# Mutating a minibinder against a metal-sensing transcriptional repressor

The target was a metal-sensing transcriptional repressor from Cyanophyceae, or possibly one domain of it. The binding site was a largely helical surface, with glycines and alanines set among larger side chains, including several arginines.

Target sequence: MNKSKELVENSLLSKNLPANPNHTHENEPAPHPHIHSEESLRSIINRLSRLEGHIRGIKTMVQESRPCPDVLVQIAAVRGALDRVARLILDEHLTECIGRAAQAGNIEVEIQELKAALDRFLP

Starting binder, 66 residues: MTEEERLEFYAAYIRLYAENDDFLDIVTAAATADDEDEEDGGGYWNFDARMEAAWEYYEKHVLPNR

Backbone model:
Amino acid sequence: MNKSKELVENSLLSKNLPANPNHTHENEPAPHPHIHSEESLRSIINRLSRLEGHIRGIKTMVQESRPCPDVLVQIAAVRGALDRVARLILDEHLTECIGRAAQAGNIEVEIQELKAALDRFLP
Amino acid sequence: MTEEERLEFYAAYIRLYAENDDFLDIVTAAATADDEDEEDGGGYWNFDARMEAAWEYYEKHVLPNR
């Protein structure tokens, strides 16, 4: 009759936020009409989807005993594409941080931290 | 083709694949073009067709600017 315990655990998965958030972070300024990073997200997802298939293809190349140089070129392409995806993700994050810093007035500190992370993460 | 020219092409291929969505689509479509619906990976990535499409793009868009 009552699966309350299982339901509660599953509800935690789906209802953590509405379970009376500690305060929805309303301290944050209201977002303006949101900047659409949908194009960036779509590009990131498309690149990741192509990488999934590309890696599957590399596996097949190895199973077919393709020459090692050919396989290595494809592996290098996958590595470069992953680095680019990581950079795109960091650029999105930087843009969001700049938007918030401009509203809060602490733009230079956040920019410096994000640029330092970008330089360490990607050449 | 010299080995240096081959390496330059591979460097461009890697960069274009990472940065250019149209190039990505072109070479992916070439790699999977000969199967009925390639989106399931049935073509397993025809490497030769991919690199031919990559070379044609490179020759048209990159080599003239060297």
């Amino acid at each position: 009759m009552n699966k309350s315990k299982e339901l509660v655990e599953n509800s935690l998965l789906s209802k953590n936020l509405p379970a009376n958030p500690n305060h929805t972070h309303e301290n944050e300024p209201a977002p303006h009409p949101h900047i659409h990073s949908e194009e960036s997200l779509r590009s990131i997802i498309n690149r990741l989807s192509r990488l999934e298939g590309h890696i599957r293809g590399i596996k097949t190349m190895v199973q077919e005993s393709r020459p090692c140089p050919d396989v290595l070129v494809q592996i290098a392409a996958v590595r470069g594409a992953l680095d680019r995806v990581a950079r795109l993700i960091l650029d999105e994050h930087l843009t969001e941080c700049i938007g918030r810093a401009a509203q809060a007035g602490n733009i230079e500190v956040e920019i410096q931290e994000l640029k330092a992370a970008l330089d360490r993460f990607l050449p | 083709m010299t080995e240096e020219e081959r390496l330059e092409f591979y460097a461009a291929y890697i960069r274009l694949y990472a940065e250019n969505d149209d190039f990505l689509d072109i070479v992916t479509a070439a790699a999977t073009a000969d199967d009925e619906d390639e989106e399931d990976g049935g073509g397993y990535w025809n490497f030769d067709a991919r690199m031919e499409a990559a070379w044609e793009y490179y020759e048209k868009h990159v080599l003239p600017n060297r």

Each mutant was made from the template, meaning the best design up to that point, and compared with it. All structures and binding effects here were computed, and however plausible, they remain predictions.

## Leu24Asp

Against the starting template, Leu24Asp was predicted to give a better binder. In the binder's second helix, Leu24 had rested against target Arg50. Aspartate kept that contact and added a salt bridge, probably suiting the charged neighbour better than a hydrocarbon did. This mutant became the template.

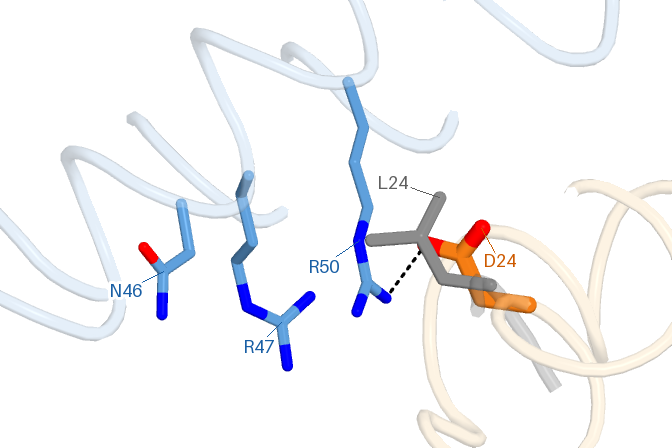
Leu24Asp beside target Asn46, Arg47 and Arg50, with the old side chain gray, the new one orange and target residues blue. In every panel, a dashed line is a polar contact in that particular model; the text counts only contacts that most of the models share.

## Asp24Gln

All told, the Asp24Gln mutant was expected to bind about as strongly as the template. Glutamine replaced the salt bridge to target Arg50 with a hydrogen bond, while elsewhere the binder's own Arg50 settled against target His54. A polar partner at position 24 apparently sufficed, even without a charge. Asp24 was retained.

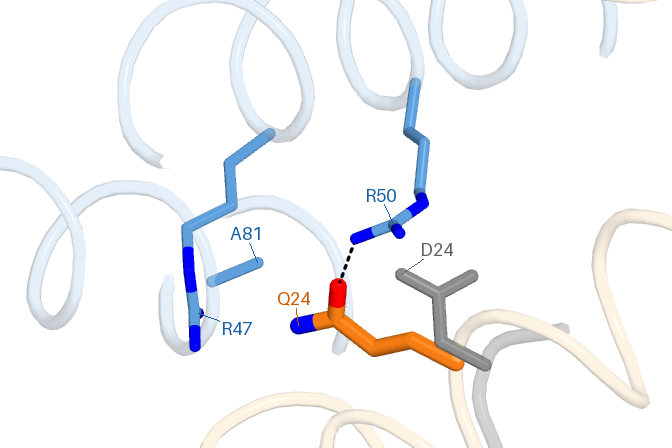
Asp24Gln with target Arg47, Arg50 and Ala81.

## Ile14Val

After Ile14Val, the predicted affinity was essentially the same. Both side chains reached from the first helix to target Ala76 and Ala77, so isoleucine's extra carbon seemed to contribute little. The template kept Ile14.

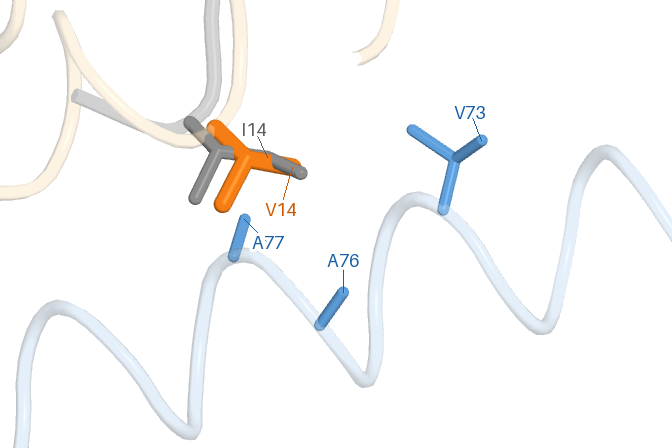
Ile14Val with target Val73, Ala76 and Ala77.

## Arg50Tyr

In terms of modelled binding, the Arg50Tyr mutant was impaired. Binder Arg50, in the third helix, had only grazed target His54 and Gln74, whereas tyrosine lay against His54. That closer contact did not explain the loss, although a rigid ring may have been awkward to accommodate. The mutation was discarded.

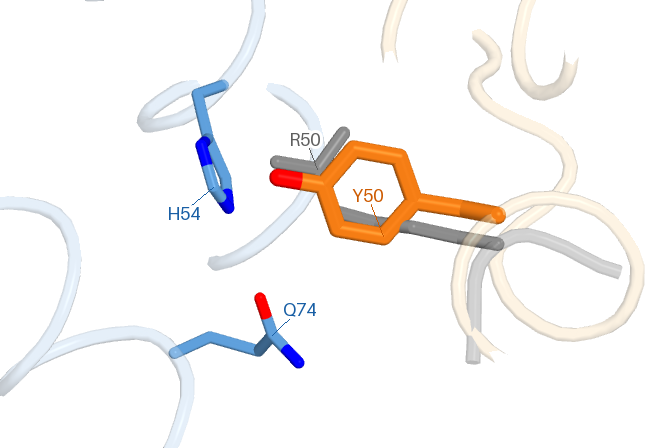
Binder mutation Arg50Tyr with target His54 and Gln74.

## Asp40Asn

After Asp40Asn, the binder showed a large loss in predicted affinity, and no reliable bound arrangement emerged. Asp40, in an acidic binder loop, had made a backbone hydrogen bond with target Arg56. Asparagine could in principle do likewise, so that contact left the result unexplained. The negative charge may have helped to hold the loop near the arginine. Asp40 stayed.

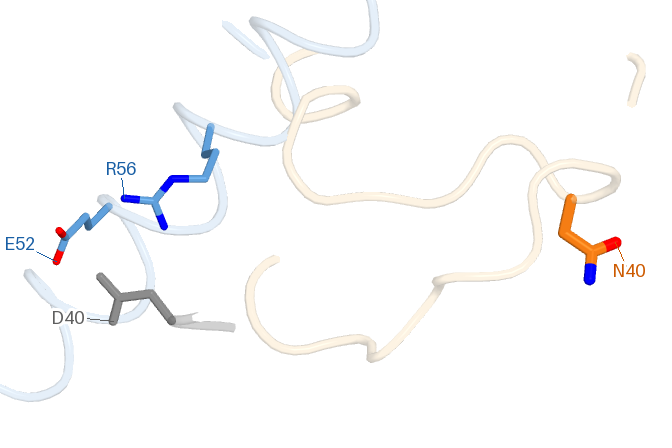
Asp40Asn, superimposed on the template's pose, with target Glu52 and Arg56.

## Phe47Met

Against the template, Phe47Met was predicted to strengthen binding. Phe47, in the third helix, had touched target His54, Gly57, Met61 and Gln74. Methionine kept all but His54, which binder Arg50 now contacted. A flexible, nonpolar chain probably fitted this patch more comfortably than a ring. The mutation was carried forward.

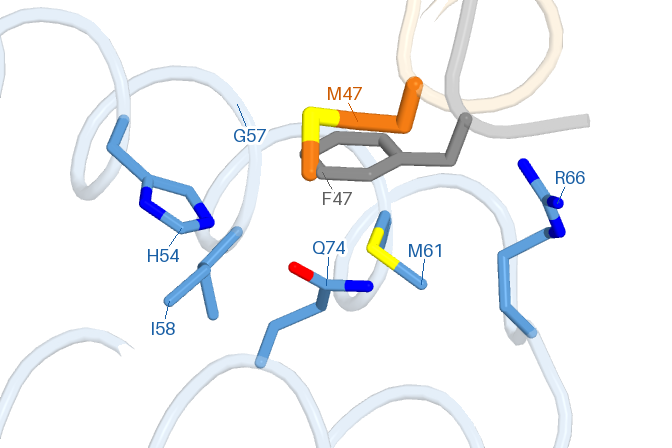
Phe47Met with target His54, Gly57, Ile58, Met61, Arg66 and Gln74.

## Asp21Ile

Overall, the Asp21Ile mutant was expected to bind far more weakly, and it could not be placed on the target with confidence. Asp21, in the second helix, had formed a salt bridge with target Arg47. Isoleucine offered neither charge nor hydrogen bonding, which suggested that this pairing was an important anchor. The template kept Asp21.

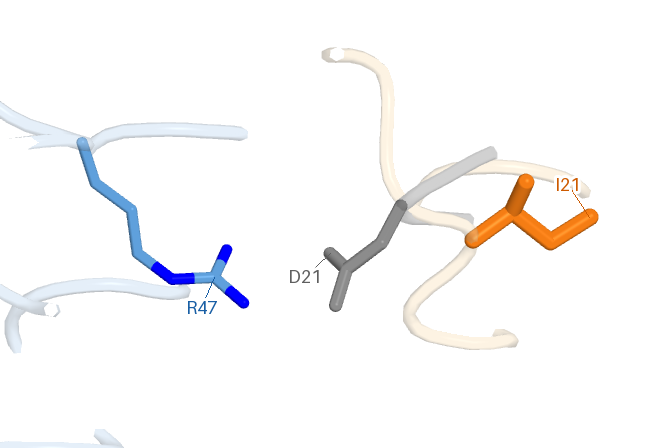
Asp21Ile, superimposed on the template's pose, with target Arg47.

## Arg50Met

After Arg50Met, the computed affinity was much higher. Methionine lay against target His54, as the binder's arginine had. Binder Trp45 gained contact with target Gly57 and binder Met47 with His54, while binder Tyr17 lost contact with target Leu51.

Removing a positive charge facing an arginine-rich site may have helped, but tyrosine had also removed it and fared worse. The position therefore seemed to favour a side chain that was slender and flexible as well as neutral. This mutant became the template.

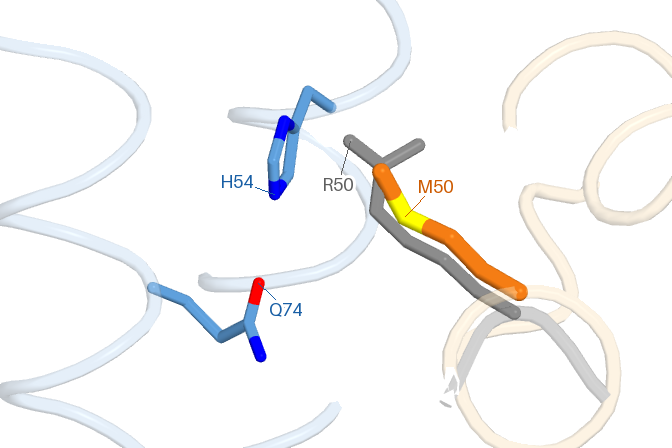
Binder mutation Arg50Met with target His54 and Gln74.

## Ala18Arg

Predicted binding was effectively unchanged in the Ala18Arg mutant. Ala18, in the first helix, had sat against target Gly80, and arginine did the same without finding another partner. Its extra length presumably pointed into solvent. Ala18 was retained.

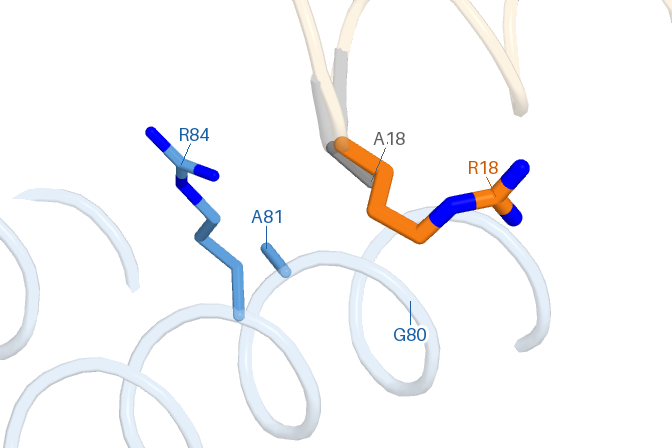
Ala18Arg with target Gly80, Ala81 and Arg84.

## Ala18Lys

After Ala18Lys, the binder was roughly level with the template in predicted affinity. Lysine kept the contact with target Gly80 and added a backbone hydrogen bond with target Arg84, which also formed a salt bridge with binder Asp21. These additions brought no evident benefit, perhaps because exposed polar groups are already well satisfied by water. The mutation was not adopted.

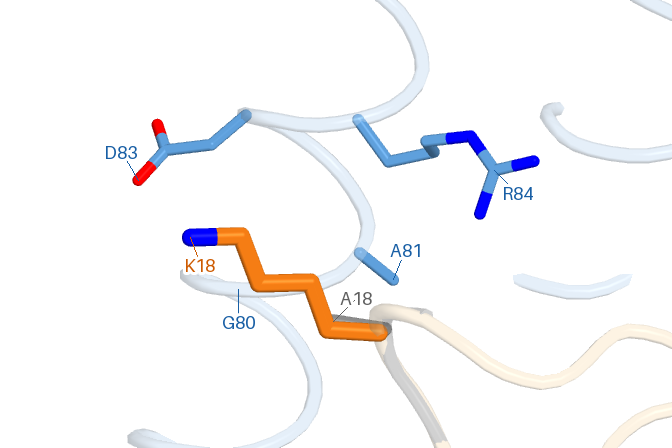
Ala18Lys with target Gly80, Ala81, Asp83 and Arg84.

## Asp21Glu

Against the template, Asp21Glu was predicted to make little difference. Glutamate preserved the salt bridge with target Arg47, and binder Asp24 came to rest against target Arg50. Set beside the isoleucine result, this implied that the acidic group mattered more than its exact reach. Asp21 stayed.

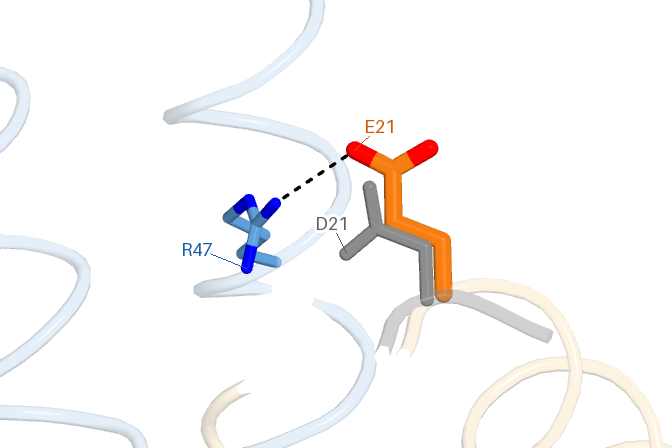
Asp21Glu with target Arg47.

## Tyr17Arg

On balance, the Tyr17Arg mutant was expected to bind no differently. From the first helix, Tyr17 had hydrogen-bonded to target His54 and lain against His54, Ala77 and Ala81. Arginine reproduced all of this, probably because it too combines a nonpolar stretch with a polar tip. The template kept Tyr17.

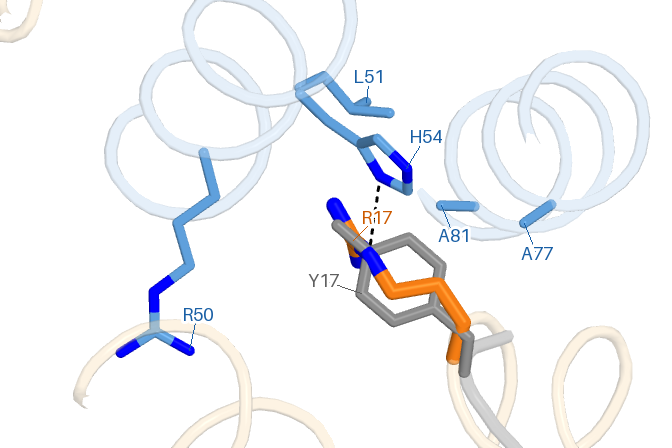
Tyr17Arg with target Arg50, Leu51, His54, Ala77 and Ala81.

## Trp45Tyr

After Trp45Tyr, the predicted affinity was lower. Trp45, in the binder's loop, had covered target Gly53, His54 and Gly57. Tyrosine lost Gly57, though it gained a hydrogen bond to the backbone of target Arg50, and binder Asp24 moved against that arginine. Glycines leave a helix surface open, and the broader indole ring probably covered it better. Trp45 was retained.

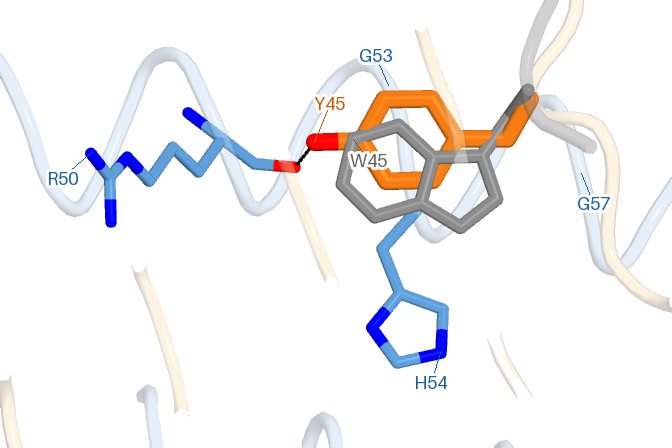
Trp45Tyr with target Arg50, Gly53, His54 and Gly57.

## Met47Tyr

Modelled binding was impaired in the Met47Tyr mutant. Met47 had contacted target His54, Gly57, Met61 and Gln74, whereas tyrosine kept only Met61 and reached towards target Arg66. New contacts from binder Ala18 to target Arg47 and from binder Asp24 to target Arg50 did not compensate. As with phenylalanine, a ring seemed to fit less well. The mutation was discarded.

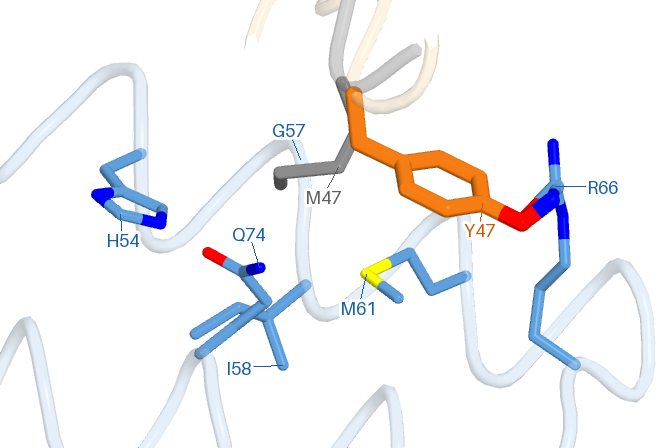
Met47Tyr with target His54, Gly57, Ile58, Met61, Arg66 and Gln74.

## Met47Arg

After Met47Arg, the binder showed a large drop in computed affinity, with no dependable model of the complex. Arginine would have brought a positive charge into the patch around target Gly57 and Met61 that methionine had occupied, close to target Arg66. Charge burial and repulsion were both plausible causes. Met47 stayed.

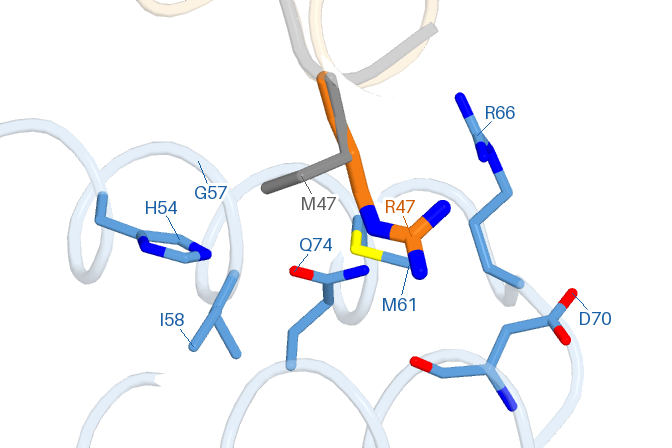
Met47Arg, superimposed on the template's pose, with target His54, Gly57, Met61, Arg66 and Asp70.

## Met47Thr

Against the template, Met47Thr was predicted to leave binding about the same. Threonine still touched target Met61 and Gln74 but no longer reached His54 or Gly57. Filling the whole patch was apparently less important than avoiding a ring or a positive charge. The template kept Met47.

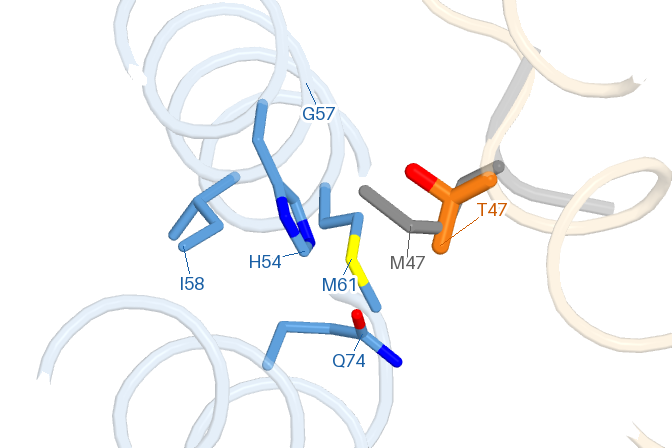
Met47Thr with target His54, Gly57, Ile58, Met61 and Gln74.

## Ala18Glu

All told, the Ala18Glu mutant was expected to bind much as the template did. Like alanine, glutamate touched target Gly80. It added a salt bridge with target Arg87 and a backbone hydrogen bond with Arg84, but also approached the negatively charged Asp83. These effects may have cancelled, or the position may simply have been permissive, as with arginine and lysine. Ala18 was retained.

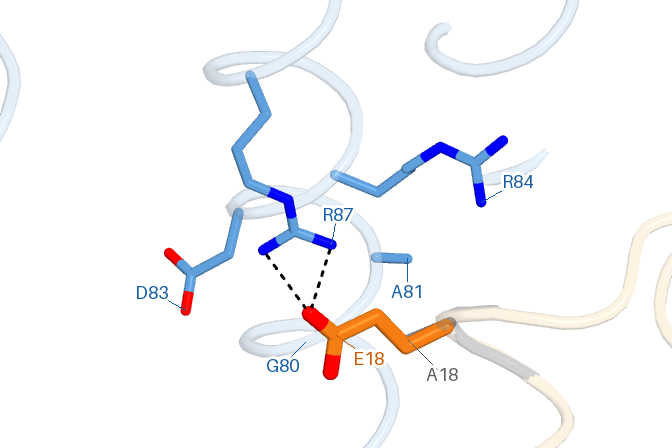
Ala18Glu with target Gly80, Ala81, Asp83, Arg84 and Arg87.

## The final design

The best design carried Leu24Asp, Phe47Met and Arg50Met. It was predicted to bind far better than the starting binder, and its interface was modelled with confidence.

Final sequence: MTEEERLEFYAAYIRLYAENDDFDDIVTAAATADDEDEEDGGGYWNMDAMMEAAWEYYEKHVLPNR

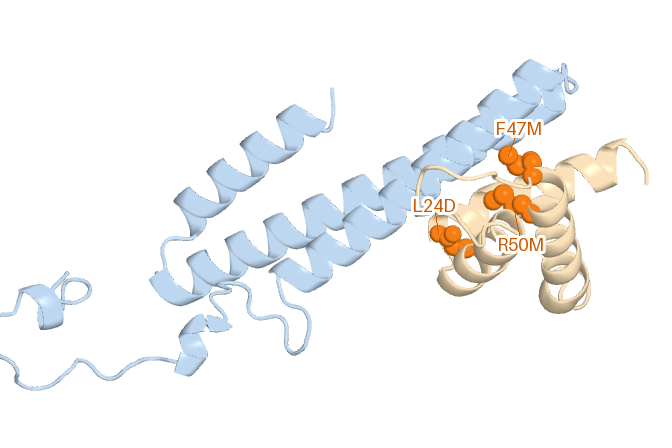
The whole final complex, with the target pale blue, the binder pale orange and side chains that differ from the start as orange spheres.

## What the target wanted from a binder

The predictions favoured uncharged packing around target Gly53, His54, Gly57 and Met61. On the binder, this meant a broad tryptophan at position 45, methionine or threonine at 47, and methionine at 50. Along the first helix, Tyr10, Tyr13 and Ile14 covered target Val73, Gln74, Ala76 and Ala77. Valine served equally at position 14, and position 17 accepted either tyrosine or arginine, each hydrogen-bonding to target His54.

Around this core, the predictions favoured acidic or polar partners for the target's arginines: aspartate or glutamate at binder position 21 for Arg47, aspartate or glutamine at 24 for Arg50, and aspartate at 40 in the loop near Arg56. Binder Glu19, Asp25 and Asp48 also paired with target Arg87, Arg50 and Arg66, respectively, although their contributions were not tested. Position 18 tolerated either charge without gain.

The choices to avoid, by these predictions, were hydrocarbon side chains at binder positions 21 and 24, loss of the charge at 40, a smaller ring at 45, and rings or arginine at 47 and 50.